# Substitutions in a nanobody designed against a TerB family protein

The target is a bacterial TerB family tellurite resistance protein.

Target sequence: MFLNKLSNNEKNAFLELAHYIARSDNDFSDKQKAIIQTYCLEMQINNIDFNQSSFEIKSVLENFKTENSQKIILLELMALVYSDNILHDKERDVLNQIIEIFNFNPALLNVYSEWTKSILAITAQGQALLEL

Starting nanobody, numbered sequentially along the chain rather than by an antibody scheme: DVQLVESGGGLVQPGGSLRLSCAASGDISRIVGTGWYRQAPGKQRELVATIYILGSTDYADSVKGRFTISRDNAKNTVYLQMNSLRPEDTAVYYCNAQKEIAPYIIEDYWGQGTLVTVSS

The two are predicted to dock like this:
């Protein structure tokens, strides 16, 4: 939704983060794989072969220099992890780690979580209305 | 709004080959992945292979090196080349399309399935 506002370096870093968080509970779902493809389309970059052993979260997060970029990626990652309507413990742990590294107020996680639930619910309602 | 038409199933001997086709029509904008799932009697439906809109692929471990997924964009058709077929590959093969219907919402569309039987 907001990924076109990122710089090219930030787009590549975001794609690594998306793979990392989606794989964090060893249940990288087909929906999450499809959403990552939609991210690639929005950002106009190719998907990657993610290498877990070379990933270092602090190094990747250094690519996001502005508070606006940091908030964009947090919001987009929240949408990815809620794709199955459940925020799993390991995914929550990764989001909390990002919030800590960026030195954001911990309450921001709840605000973005509620926004994500609301957009998913409104969209599902819209689909149901088309089916009446 | 997306129709998937499968073809190419049938009976084949062990070690043989088949090529499945899946033609997509209707509102195919925002399809981000197309692929194949299979279901043997008494088993759960499982991923076989998917090709994504940007060209990356995903294969089940059981078919790697034997099956190849490919796409013809001009025909809106996805192919599954199945080589070195084994009796355990016997299943109904379903074409699947994953479409982004709204932000963060992926909907699955399914074909009717085509039976592949590998037996002597």
């Amino acid at each position: 939704m907001f990924l076109n506002k990122l710089s090219n370096n930030e787009k590549n870093a975001f794609l690594e983060l998306a793979h990392y968080i989606a794989r964090s509970d060893n249940d990288f779902s087909d929906k999450q794989k499809a959403i990552i493809q939609t991210y690639c389309l929005e950002m106009q970059i190719n998907n990657i072969d993610f290498n877990q052993s070379s990933f270092e979260i602090k190094s990747v997060l250094e690519n996001f220099k502005t508070e606006n970029s940091q908030k964009i990626i947090l919001l987009e990652l929240m949408a990815l992890v809620y794709s199955d309507n459940i925020l799993h413990d390991k995914e929550r742990d990764v989001l909390n780690q990002i919030i800590e590294i960026f030195n954001f107020n911990p309450a921001l996680l709840n605000v973005y979580s509620e926004w994500t639930k609301s957009i998913l619910a409104i969209t599902a309602q819209g689909q149901a209305l088309l089916e009446l | 709004d997306v129709q998937l038409v499968e073809s190419g199933g049938g009976l084949v001997q062990p070690g043989g080959s088949l090529r499945l086709s899946c033609a997509a029509s209707g509102d195919i904008s925002r399809i981000v992945g197309t692929g194949w799932y299979r279901q043997a009697p008494g088993k759960q439906r499982e991923l076989v292979a998917t090709i994504y809109i940007l060209g990356s692929t995903d294969y089940a471990d059981s078919v790697k090196g034997r099956f190849t997924i490919s796409r013809d964009n001009a025909k809106n058709t996805v192919y599954l080349q199945m080589n070195s077929l084994r009796p355990e590959d016997t299943a109904v093969y379903y074409c699947n399309a994953q479409k982004e219907i709204a932000p963060y919402i992926i909907e699955d569309y399914w074909g009717q399935g085509t039976l592949v039987t590998v037996s002597s």

All structures and binding outcomes here are predictions from a model, and none has been measured.

## Step 1: I105T

The starting design is the first incumbent, the design each variant is built from and compared with. Its I105, in CDR3, rests against the target's L120 and T123. For the I105T variant, the predicted strength of binding grows, and it becomes the incumbent.

Threonine keeps isoleucine's β-branch but is smaller and more polar, and it only grazes those two target residues. Close hydrophobic packing here seems dispensable. A hydroxyl may suit a partly exposed position, though the contacts alone do not explain the gain.

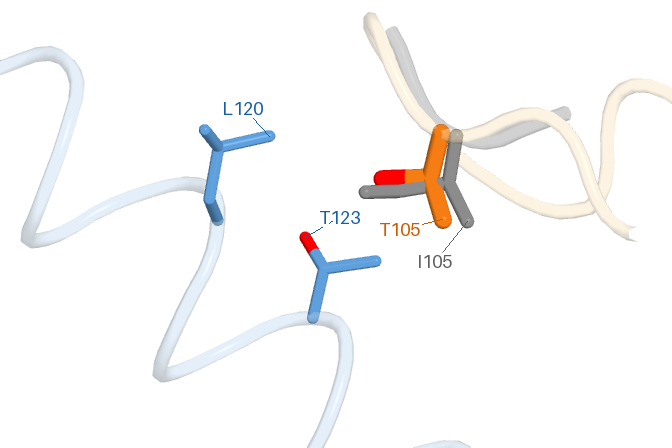
I105T beside the target's L120 and T123, with the old side chain in gray, the new one in orange and target residues in blue. These views use one predicted model apiece and draw its polar contacts as dashes; a bond that most other predictions lack is treated as absent in the text.

## Step 2: Y104K and I106D

Both substitutions are in CDR3. The binder's Y104 lies among the target's M1, Y39, E76, A79, W115 and I119, and hydrogen-bonds to E76. The binder's I106 sits against target residues A34 and I35. In the model, this variant looks like a far worse binder than the incumbent, which stays.

The variant cannot be placed reliably on the target, so there are no new contacts to read. Both substitutions bring a charge to largely nonpolar surroundings, where shedding water is costly. That is a plausible cause, but the two effects cannot be separated.

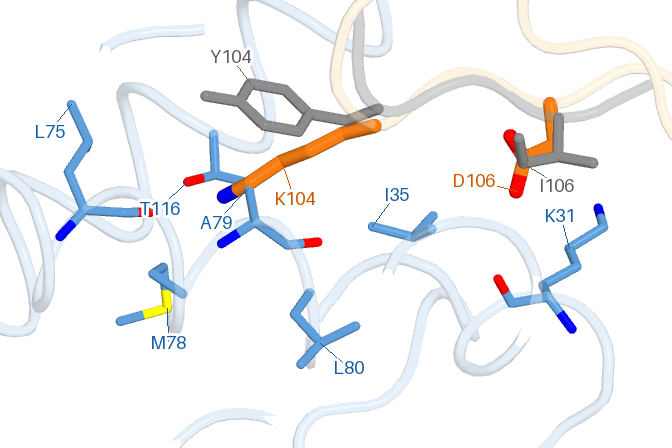
Y104K and I106D laid onto the incumbent's pose, near target residues including K31, I35, A79 and L80.

## Step 3: L54F and Y104F

The binder's L54, in CDR2, touches the target's C40 and L41, while Y104 supplies both ring packing and the hydrogen bond to the target's E76. Relative to the incumbent, L54F with Y104F is predicted to make the nanobody a poorer binder, and neither is kept.

F54 retains leucine's partners and reaches the target's I45, and the binder's V32 picks up the target's Q37. F104 keeps most of tyrosine's neighbors but loses the contact with Y39 and, having no hydroxyl, the bond to E76. That missing bond is a reasonable suspect, although the bulkier residue at 54 could also be responsible.

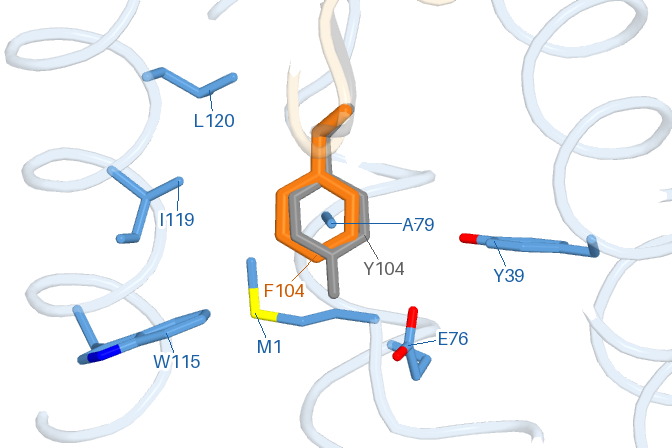
Y104F among the target's M1, Y39, E76, A79, W115, I119 and L120.

## Step 4: Y104M

Here the binder's Y104 changes alone, trading the ring that meets the target's Y39, E76 and W115 for a flexible, nonpolar chain. For the Y104M variant, the computed strength of binding shrinks sharply, and the incumbent stands.

Methionine still reaches the target's M1, A79 and I119, but loses both aromatic neighbors and E76. With only one substitution, the loss belongs to this position. Hydrophobicity is evidently not enough: the site probably rewards a broad, rigid ring with a polar tip.

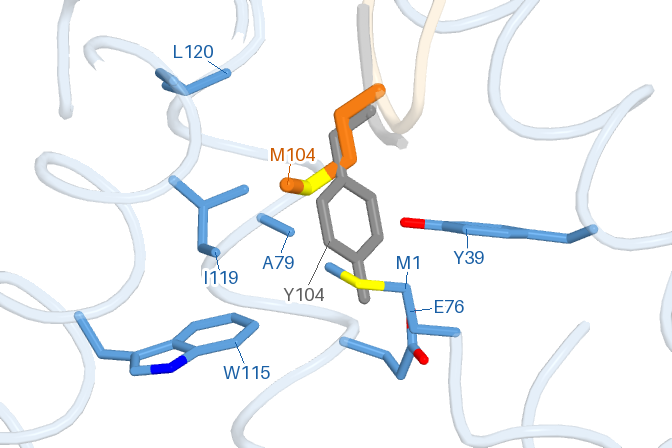
Y104M with the target's M1, Y39, E76, A79, W115, I119 and L120.

## Step 5: Y104I

The same tyrosine, with its hydrogen bond to the target's E76 and its largely nonpolar surroundings, now gives way to a short, branched side chain. The Y104I variant looks like a worse binder than the incumbent in the prediction, so tyrosine remains.

I104 touches the target's A79, I119 and L120, and the binder's I106 gains a contact with the target's K31. M1, Y39, E76 and W115 drop out, again suggesting that an aliphatic residue cannot do tyrosine's job. The contacts do not make clear why isoleucine costs less than methionine.

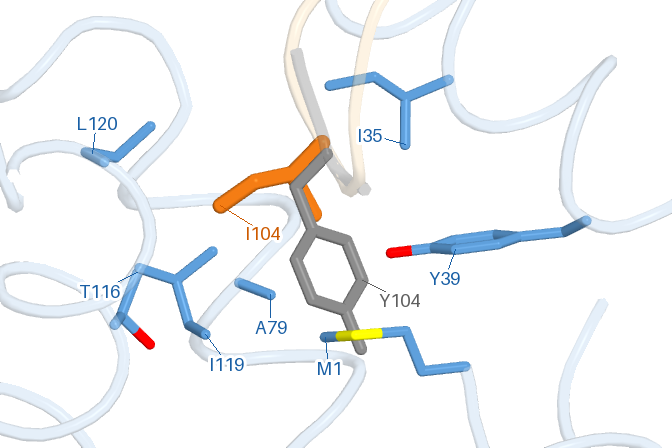
Y104I amid target residues including M1, Y39, A79, I119 and L120.

## Step 6: Y104V and I106R

Valine replaces the binder's Y104, the partner of the target's E76 and W115, and arginine replaces I106, which lies against the target's A34 and I35. Relative to the incumbent, the pair makes the nanobody a much poorer binder in the model, and it is discarded.

No dependable binding pose emerges. Valine is smaller still than the isoleucine just tried and probably leaves much of the tyrosine site empty, while arginine brings a long, charged chain to a nonpolar patch. Either or both could account for the result.

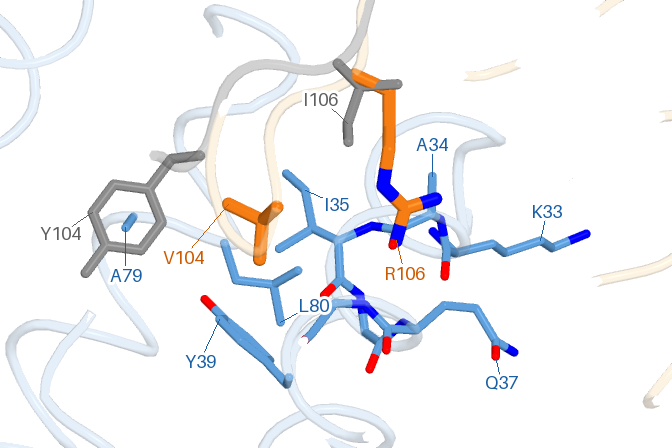
Y104V and I106R laid onto the incumbent's pose, with target residues including A34, I35, Y39, A79 and L80.

## Step 7: S56T

The binder's S56, in CDR2, hydrogen-bonds to the target's Q37. For the S56T variant, the predicted strength of binding persists at about the same level, and the incumbent keeps its serine.

Threonine makes the same hydrogen bond, and its extra methyl group finds no new partner. The position appears to tolerate a little more bulk when the polar interaction is preserved.

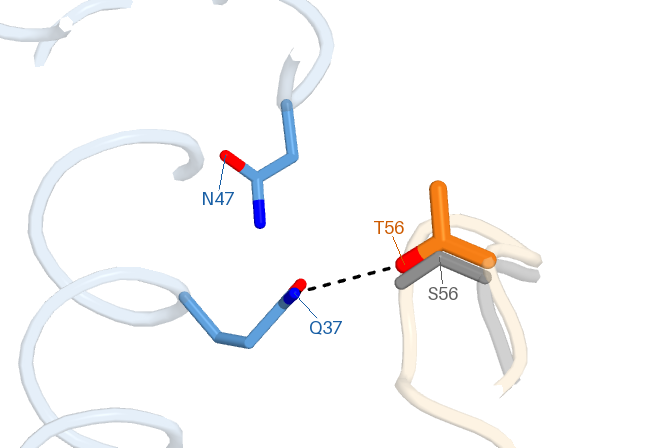
S56T near the target's Q37 and N47.

## Step 8: I53P

The binder's I53, also in CDR2, leans on the target's L41. The I53P variant looks like a worse binder than the incumbent by computation, and it is set aside.

Proline still touches L41, but contacts shift around it. The binder's L54 leaves the target's C40 for Q44 and I45, the binder's V32 moves from A34 to Q37, and the framework residue Y37 loses its hydrogen bond to the target's D30. Proline restricts the backbone and lacks an amide hydrogen, so it may reshape CDR2 and alter how the whole nanobody sits. A substitution can keep its own contact and still disturb others.

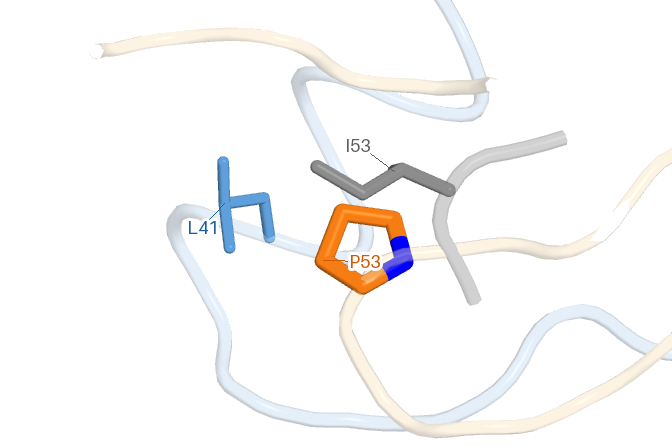
I53P next to the target's L41.

## Step 9: S56G and I106Y

This step pairs a change at the binder's S56, which bonds to the target's Q37, with one at I106, which covers the target's A34 and I35. Relative to the incumbent, S56G with I106Y is expected to make the nanobody a far poorer binder, and neither is carried forward.

The model settles on no trustworthy arrangement of the complex. Glycine removes the hydrogen-bonding side chain and loosens the backbone, while tyrosine may be too large for isoleucine's space. Each variant that has changed I106 so far has lost its pose, but each also carried a second substitution.

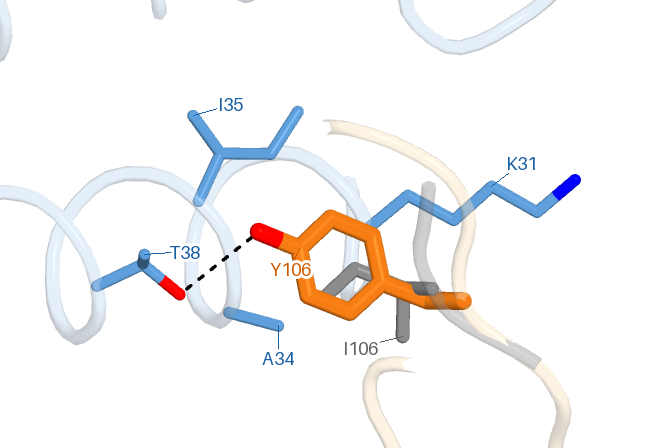
I106Y with the target's K31, A34, I35 and T38.

## Step 10: Y52W and S56E

Both of these CDR2 residues meet the target's Q37, Y52 through packing and S56 through a hydrogen bond. For the variant with Y52W and S56E, the modelled strength of binding grows, and it becomes the incumbent.

The larger ring of W52 spreads across the target's K33, A34 and Q37. E56 keeps a hydrogen bond to Q37 and reaches the target's N47, which it both touches and bonds to. The backbone of the binder's L54 also bonds to Q37, while the binder's Q98 loses its contact with the target's A34 and its bond to the D30 backbone. Wider coverage and a richer polar network probably outweigh those losses, but neither substitution can be credited alone.

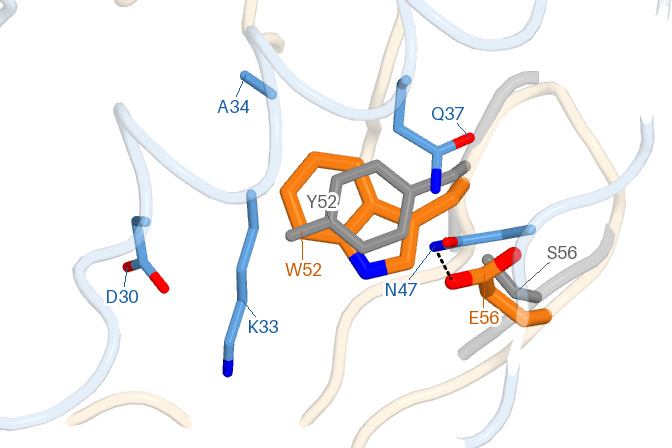
Y52W and S56E with the target's D30, K33, A34, Q37 and N47.

## Step 11: A102G

The binder's A102, in CDR3, sets its methyl group against the target's T123. The A102G variant looks like a better binder than the incumbent in the model, and it takes over.

Glycine hardly meets T123, but nearby binder residues gain. The backbone of I101 hydrogen-bonds to the target's Q127, P103 reaches the target's I119, and I106 touches the target's K31. Removing the methyl, or allowing backbone angles that alanine disfavors, probably lets the loop settle more closely.

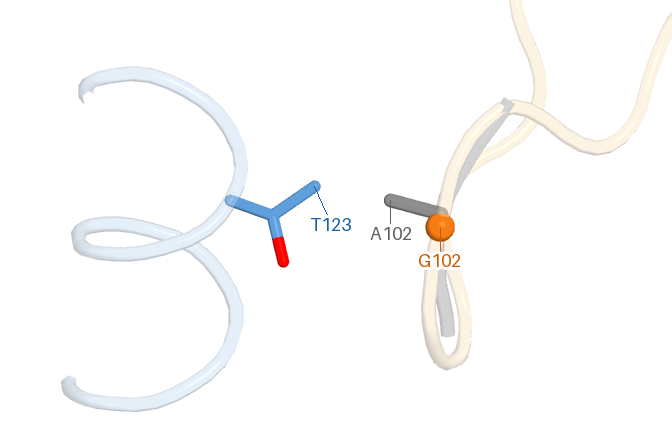
A102G beside the target's T123.

## Step 12: E100G and T105N

In CDR3, the binder's E100 lies against the target's T38, and T105 now contacts the target's T123. Relative to the incumbent, E100G with T105N makes the nanobody a poorer binder in the prediction, so both are dropped.

N105 touches the target's L120 and T123 and hydrogen-bonds to the L120 backbone. However, G100 holds no consistent contact with the target, and the binder's P103 loses I119. A second glycine may leave the loop too flexible, though asparagine could contribute as well. A new hydrogen bond does not guarantee a better design.

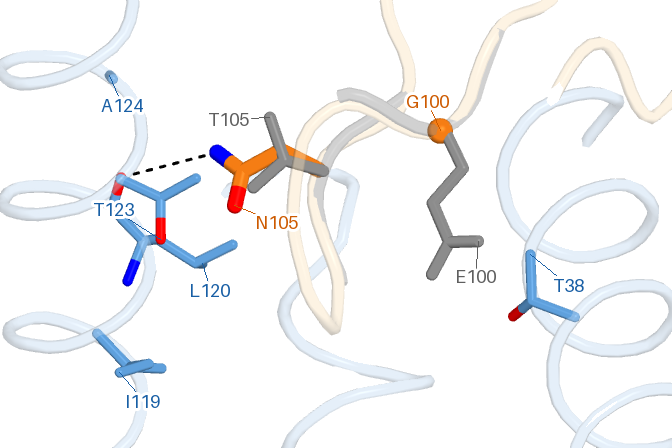
E100G and T105N with target residues including T38, I119, L120 and T123.

## Step 13: L54V

In the incumbent, the binder's L54 touches the target's Q37 and C40, and its backbone hydrogen-bonds to Q37. For the L54V variant, the predicted strength of binding shrinks, and leucine stays.

Valine only brushes the target's Q37, C40, L41 and N47, and the backbone bond is gone. The shorter side chain probably lacks the reach to pack here. Size alone may not be the answer, since the earlier variant containing F54 also lost ground, albeit alongside Y104F.

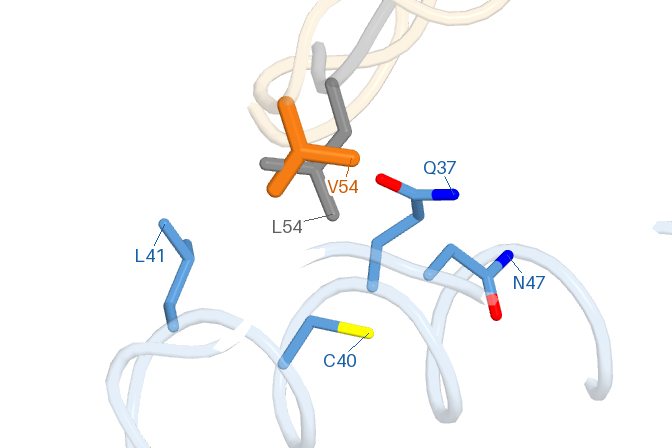
L54V near the target's Q37, C40, L41 and N47.

## Step 14: V32I and D58E

The binder's V32, in CDR1, contacts the target's A34, and D58, in CDR2, forms a salt bridge with the target's K33. In the model, the V32I and D58E variant looks like neither a better nor a worse binder than the incumbent, which is retained.

I32 extends to the target's Q37 and T38, and E58 keeps the salt bridge while also lying against K33. Meanwhile, the binder's L54 gains the target's L41 but loses its packing and backbone bond with Q37. These gains and losses may roughly cancel.

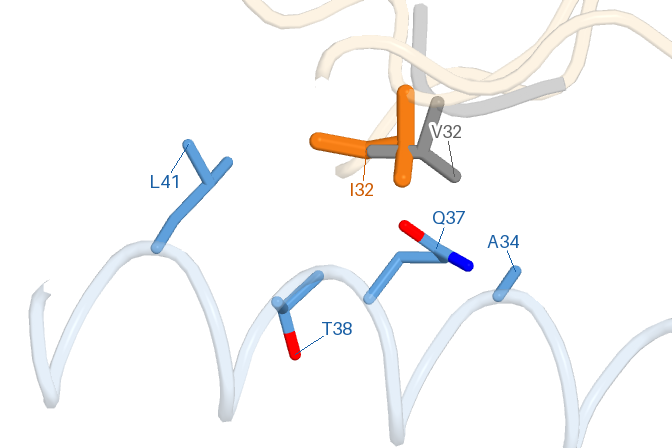
V32I with the target's A34, Q37, T38 and L41.

## Step 15: I106Q

The binder's I106 touches the target's K31, A34 and I35. Relative to the incumbent, I106Q is predicted to make the nanobody a poorer binder, and isoleucine is kept.

Of those partners, glutamine retains only A34. The binder's Y104 picks up the target's I35, but I101 loses its backbone bond to the target's Q127. This substitution isolates position 106 and suggests that a compact hydrophobic residue suits the patch, consistent with the paired variants containing aspartate, arginine or tyrosine.

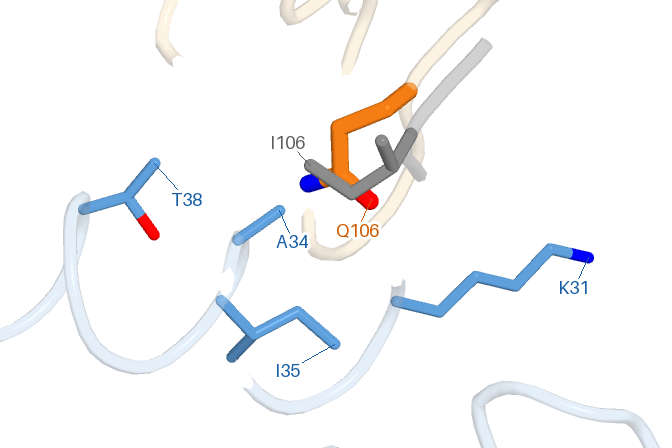
I106Q with the target's K31, A34, I35 and T38.

## The final design and what the target wants

The best design is the incumbent from step 11, carrying Y52W, S56E, A102G and I105T. It is predicted to bind far better than the starting nanobody, and its interface is modelled with confidence.

Final sequence: DVQLVESGGGLVQPGGSLRLSCAASGDISRIVGTGWYRQAPGKQRELVATIWILGETDYADSVKGRFTISRDNAKNTVYLQMNSLRPEDTAVYYCNAQKEIGPYTIEDYWGQGTLVTVSS

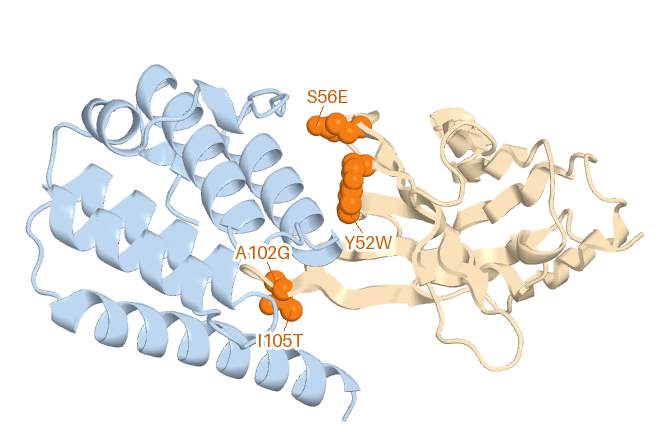
The final complex, with the target in pale blue, the binder in pale orange and side chains that differ from the start as orange spheres.

In CDR3, the predictions favor tyrosine at 104, with its ring among the target's M1, Y39, A79, W115 and I119 and its hydroxyl bonded to E76. They favor isoleucine at 106, against the target's K31, A34 and I35. Small residues do well nearby, with glycine at 102 and threonine at 105, while the binder's E100, I101 and P103 maintain contact with the target.

In CDR2, the predictions favor surrounding the target's Q37 with a broad aromatic at 52, leucine at 54 and a hydrogen-bonding side chain at 56. Tryptophan and glutamate are supported as a pair. Isoleucine at 53 covers the target's L41, and an acidic residue at 58 pairs with K33. Outside these loops, the binder's V32 touches the target's A34, and its Y37 bonds to D30.

The predictions argue against aliphatic replacements at 104, glutamine at 106, proline at 53 and valine at 54. Charges at 104 or 106, a large ring at 106 and glycine at 56 or 100 also look risky, though that evidence comes only from paired substitutions.